Client: What is the target?

Consultant: A DOPA 4,5-dioxygenase family protein from Acidocella sp., possibly just one domain. The site is mostly loops, with some helix and strand.

Client: The target sequence is: MDCSDITSYHAHIYFRDEAERGRARDLREQIAARFCVQMGRWHDKPVGPHAAGMYQVAFEVALFARFVPWLMLNRQDLVVFLHPNTLMPRRDHETHAVWMGDRLPLCNLEQLDEKIEPNQREVVVPNVGPGVKWP

The starting nanobody, numbered sequentially, is: QVQLQESGGGLVQPGGSLRLSCAASGSGFIIERMGWYRQVPGKERELVATISDEGETIFADSARGRFTISRGNAKNTVYLQMNNLKPEDTAVYYCWSLYWKFTTYTTWGQGTQVTVSS

Consultant: Every structure and effect on binding here is computed rather than measured. Each variant is compared with the incumbent, the best design so far.

Client: What about E32->N/T50->A/I58->V/Y105->W?

Consultant: In the binder, CDR1's E32 has no stable contact, CDR2's T50 grazes target V125 and I58 packs against target N127. CDR3's Y105 hydrogen-bonds to target D113 and touches I116. Predicted binding is much weaker. W105 moves to target P89, A50 and V58 reach W134, and binder T104 and T106 lose hydrogen bonds, suggesting a disturbed CDR3.

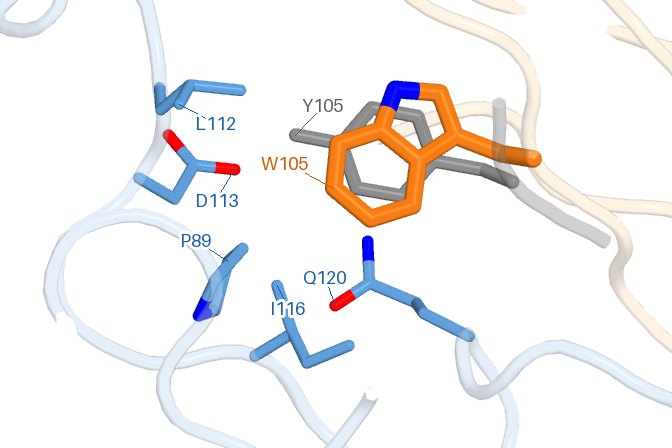
Y105->W near target P89, D113 and I116, with old side chains gray, new ones orange and the target blue. The close-ups each come from a single predicted structure, whose polar contacts are dashed; the text goes by what most predictions agree on, which may be fewer bonds.

Client: And W100->L/Y105->L, both in CDR3?

Consultant: W100 rests on target V47, Y105 on D113 and I116. This is expected to hurt. Neither leucine keeps a steady contact, perhaps lacking the rings' reach.

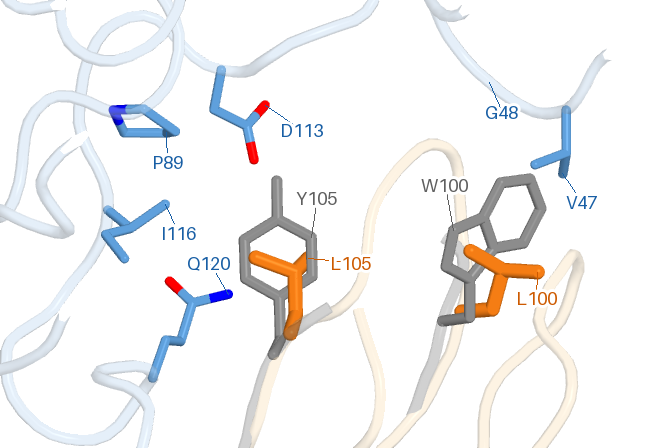
Y105->L/W100->L near target V47, D113 and I116.

Client: E56->N/F102->Y?

Consultant: CDR2's E56 brushes target N127, while CDR3's F102 lies against G48, P49, N108, Q111 and L112. The pair is predicted to be harmless, without improving on the incumbent. N56 loses contact; Y102 keeps the packing and hydrogen-bonds to the target backbone at G48 and C107, so a hydroxyl apparently fits.

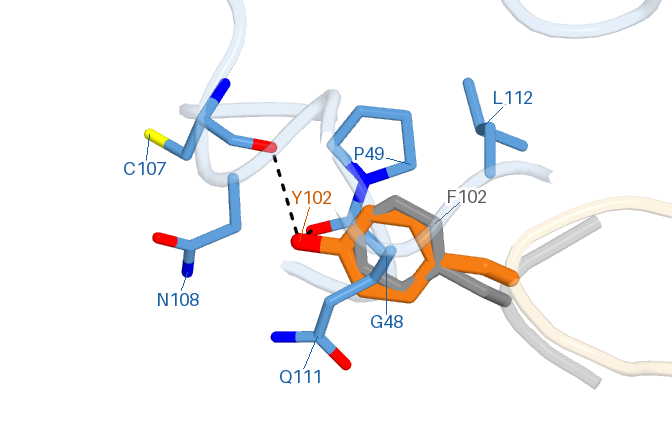
F102->Y near target G48, P49 and C107.

Client: How does Y105->L/T106->D fare?

Consultant: Y105 holds target D113 and I116. CDR3's T106 pairs backbones with target Q120, hydrogen-bonds to the backbone of R121 and V123, and touches E122. The predicted effect is strongly negative. No reliable binding arrangement emerges, so repulsion between aspartate and target E122 is only a guess.

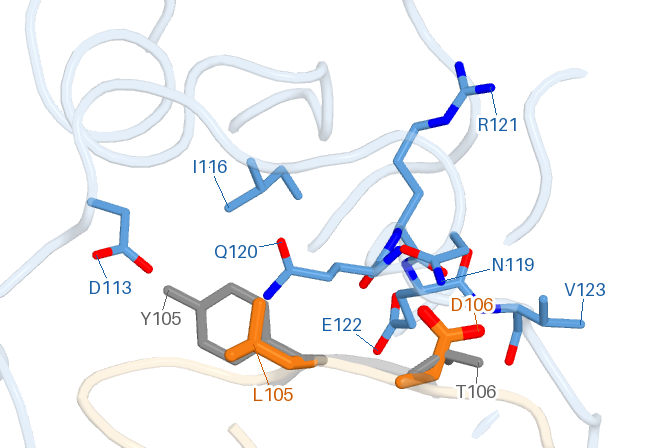
T106->D/Y105->L overlaid on the incumbent's pose, near target D113, Q120 and E122.

Client: F102->Q alone?

Consultant: That removes the ring lying against the target's G48 and Q111 region. Predicted affinity is higher, making this the incumbent. Q102 hydrogen-bonds to target Q111 and still touches L112, while binder T103 gains H93 and T104 bonds to H10. These gains may outweigh the lost packing.

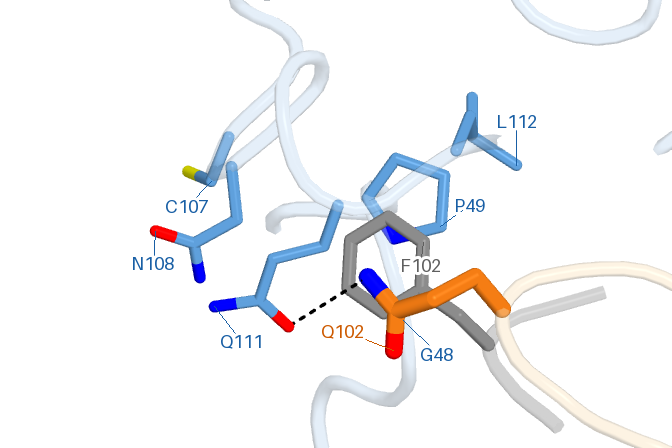
F102->Q near target P49, Q111 and L112.

Client: T106->L?

Consultant: T106 is bonded to the target backbone at Q120, R121 and V123. The mutation is predicted to be very harmful. Leucine keeps the Q120 pairing but loses the other bonds, probably for want of a hydroxyl. Binder T104 also releases H10 and E122.

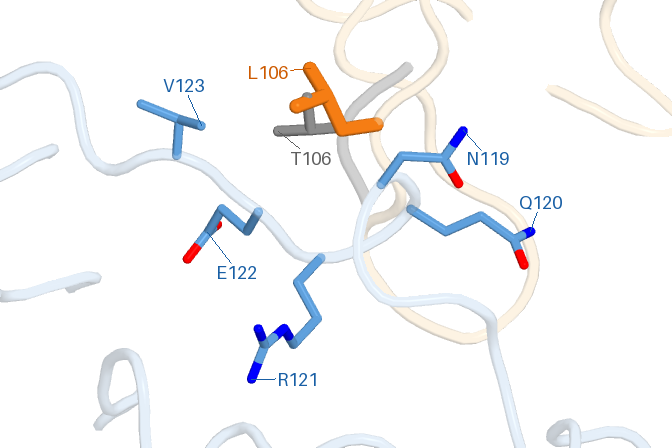
T106->L beside target Q120, R121 and V123.

Client: What does T104->N do?

Consultant: This CDR3 threonine hydrogen-bonds to target H10, Q56 and E122. Predicted binding is essentially unchanged, so the incumbent stays. N104 bonds to Q56 and packs against E122; binder Y105 regains its D113 bond, possibly compensating.

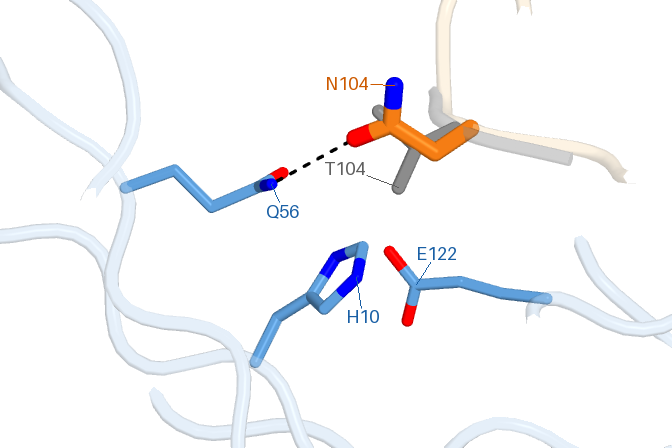
T104->N among target H10, Q56 and E122.

Client: T103->S/T106->N?

Consultant: CDR3's T103 touches target H93 and L112, and T106 grips the Q120 to V123 backbone. Predicted affinity is far lower. S103 only skims its partners, and N106 loses the V123 bond, hinting that polarity cannot replace threonine's shape.

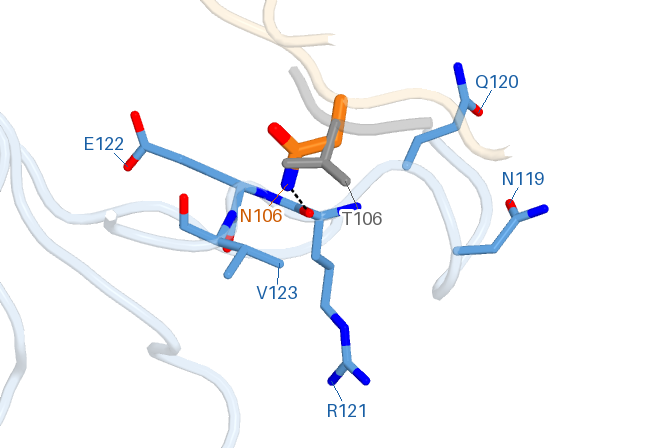
T106->N beside target Q120, R121 and V123.

Client: And T57->N/Y99->L?

Consultant: CDR2's T57 grazes target P135; CDR3's Y99 hydrogen-bonds to Q120. The predicted effect is neutral, and the incumbent stands. Neither replacement makes a lasting contact, so both old contacts look dispensable.

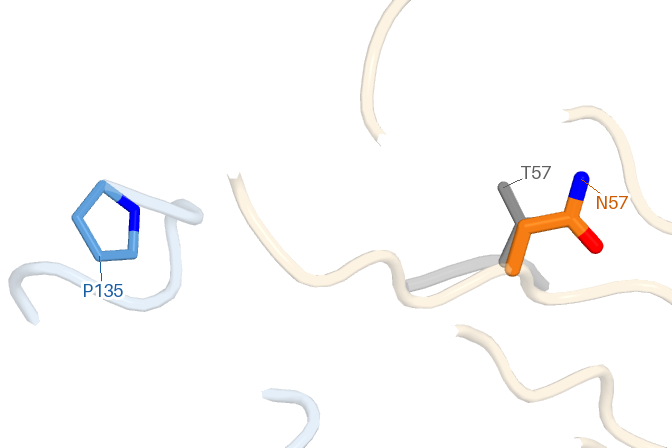
T57->N near target P135.

Client: What about I58->V/L98->Q/Q102->F/T104->N?

Consultant: I58 touches target N127, CDR3's L98 brushes Q38 and E122, Q102 bonds to Q111, and T104 to H10, Q56 and E122. The combination is expected to help and becomes the incumbent. V58 adds target V125, Q98 hydrogen-bonds to Q38, F102 recovers its broad packing and N104 keeps Q56. Binder E56 also bonds to N127. Wider coverage may explain the gain, but no single mutation can be credited.

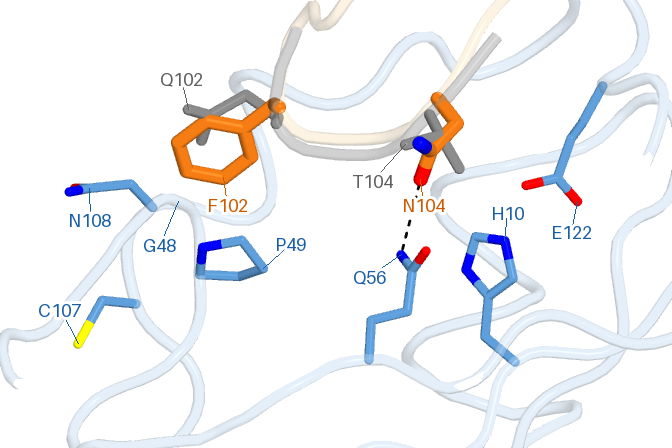
Q102->F/T104->N near target H10, P49, Q56 and E122.

Client: N104->R?

Consultant: N104 sits against target H10 and E122, bonded to Q56. Predicted binding is weaker. Arginine keeps Q56 and forms a salt bridge with E122, but loses H10. It may be too long for this spot.

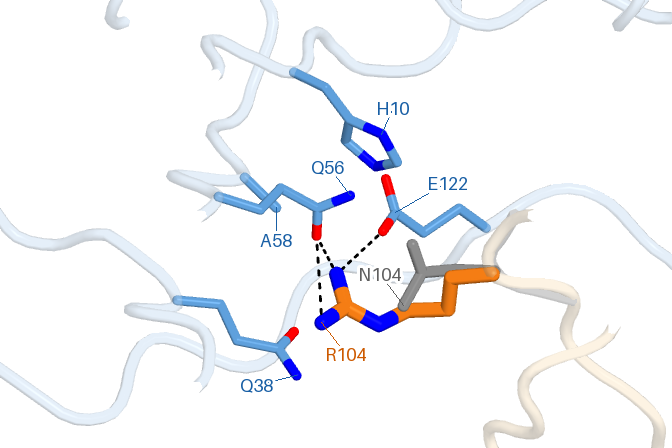
N104->R among target H10, Q56 and E122.

Client: K101->H/F102->K?

Consultant: CDR3's K101 forms a salt bridge with target D113, and F102 spans the patch from G48 and P49 to L112. This is expected to hurt badly. H101 loses the bridge and K102 touches only Q111; either loss could be responsible.

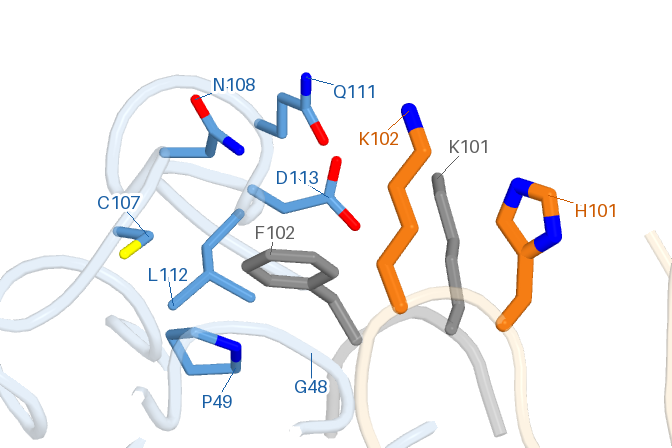
F102->K/K101->H near target P49, Q111 and D113.

Client: Y99->I/Y105->I?

Consultant: Y99 now only skims target Q120, while Y105 bonds to D113 and touches I116. The pair is predicted to be helpful and is carried forward. I99 has no stable partner, I105 keeps I116, and binder T106 gains packing against Q120. The D113 hydrogen bond seems unnecessary, though the contacts don't clearly explain the gain.

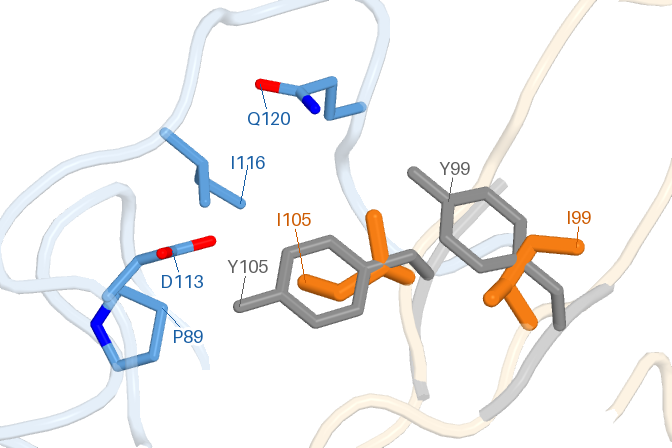
Y105->I/Y99->I near target D113, I116 and Q120.

Client: How about E54->K/E56->G/K101->R/N104->S?

Consultant: CDR2's E54 forms a salt bridge with target R41, E56 bonds to N127, K101 pairs with D113, and N104 bonds to Q56. Predicted affinity is much lower. R101 preserves its bridge, but K54 and S104 make only glancing contacts and G56 none that lasts. Lysine facing target R41 is one plausible cost.

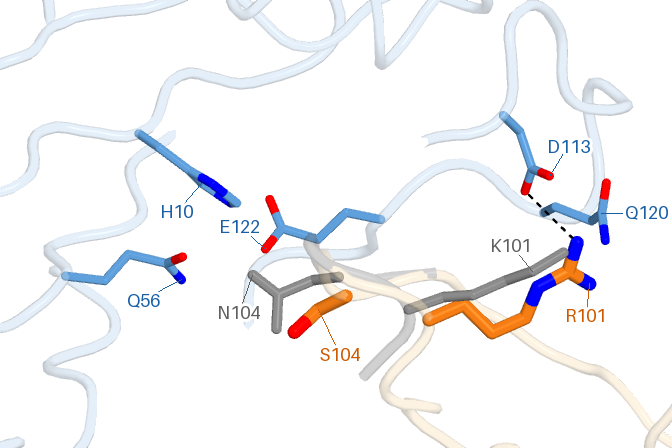
K101->R/N104->S near target Q56, D113 and E122.

Client: Q98->S/T106->V?

Consultant: Q98 hydrogen-bonds to target Q38, T106 to the Q120 to V123 backbone. The predicted effect is severely negative. S98 loses Q38, and V106, though shaped like threonine, loses the R121 and V123 bonds, again implicating the hydroxyl.

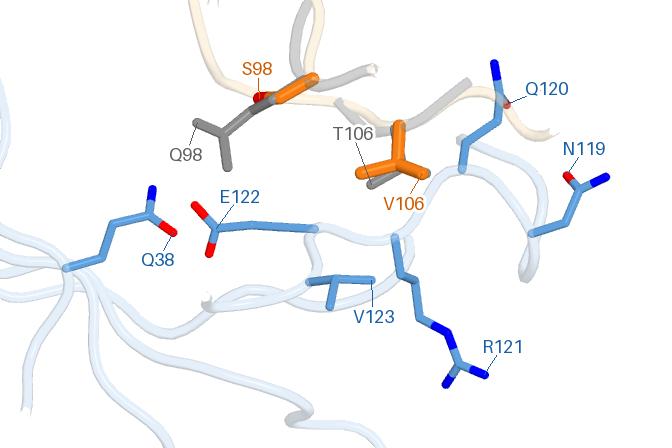
T106->V/Q98->S near target Q38, R121 and V123.

Client: E54->Y/V58->T/W100->H/N104->Q?

Consultant: E54 pairs with target R41, V58 touches V125 and N127, W100 grazes G48, and N104 meets H10, Q56 and E122. These are predicted to be harmful together. Y54 loses the salt bridge, T58 loses N127, H100 disengages and Q104 loses H10. The losses may add up.

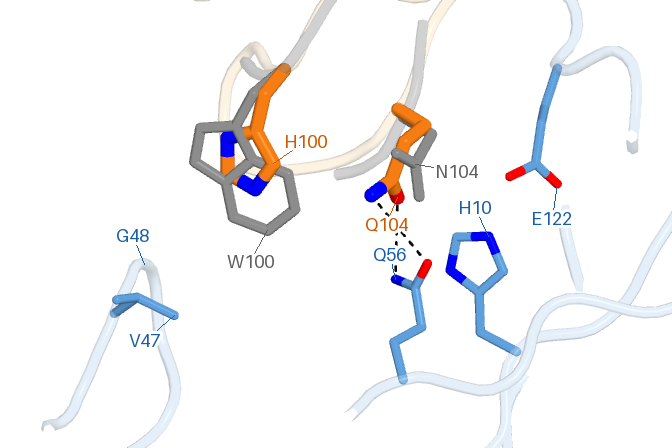
N104->Q/W100->H near target H10, G48 and Q56.

Client: And V58->I/K101->L/T103->S/T106->V?

Consultant: V58 touches target V125 and N127, K101 pairs with D113, T103 meets H93 and L112, and T106 holds the Q120 to V123 backbone. Predicted binding is far weaker. The nanobody shifts: L101 moves to target H43 and V47, I58 disengages, S103 makes only light contacts and V106 keeps just Q120. Several anchors go together, probably prompting the shift.

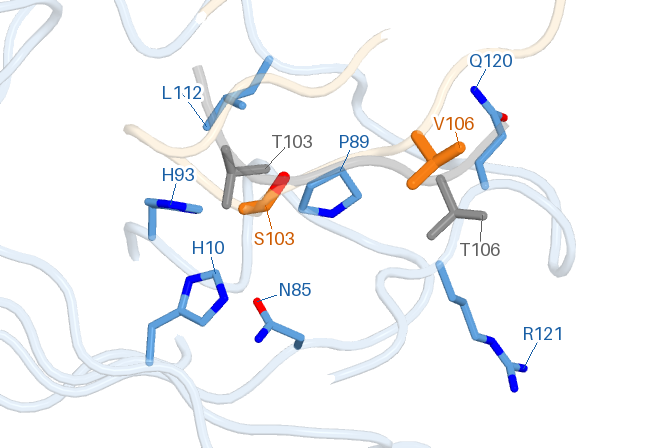
T106->V/T103->S near target H93, L112 and Q120.

Client: Which design is best overall?

Consultant: The incumbent carrying I58->V/L98->Q/Y99->I/T104->N/Y105->I, with F102 restored. Its predicted binding is much stronger than the start's, and its modelled interface is confident.

Its sequence is: QVQLQESGGGLVQPGGSLRLSCAASGSGFIIERMGWYRQVPGKERELVATISDEGETVFADSARGRFTISRGNAKNTVYLQMNNLKPEDTAVYYCWSQIWKFTNITTWGQGTQVTVSS

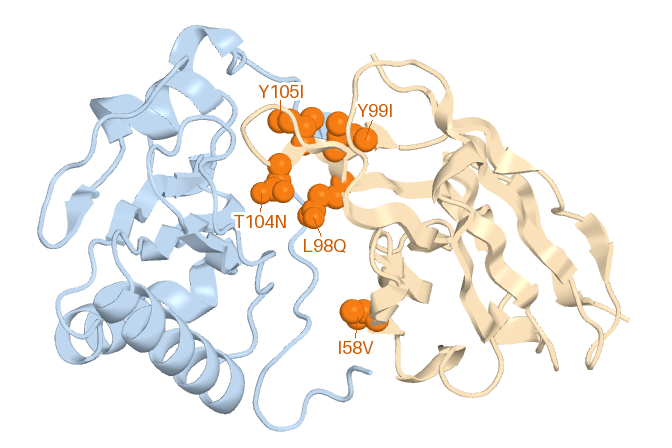
The final complex, target pale blue and binder pale orange, with side chains differing from the start as orange spheres.

Client: What does this target want from a binder?

Consultant: The predictions most clearly favor threonine at binder 106, bonded to the target's Q120 to V123 backbone. At 104 they favor compact, polar threonine or asparagine facing target Q56. Position 102 accepts an aromatic ring against target P49 and L112, or glutamine bonding to Q111.

On evidence from combined mutations, they favor the binder's acidic E54 facing target R41, basic K101 facing D113, polar Q98 and E56 reaching Q38 and N127, and branched V58, T103 and I105 against V125, H93 and I116. Binder D53, W96 and W108 also make contacts but are untested.

They disfavor replacing T106 or putting arginine at 104 and, less certainly, removing the salt bridges or placing lysine at 102 or tryptophan or leucine at 105.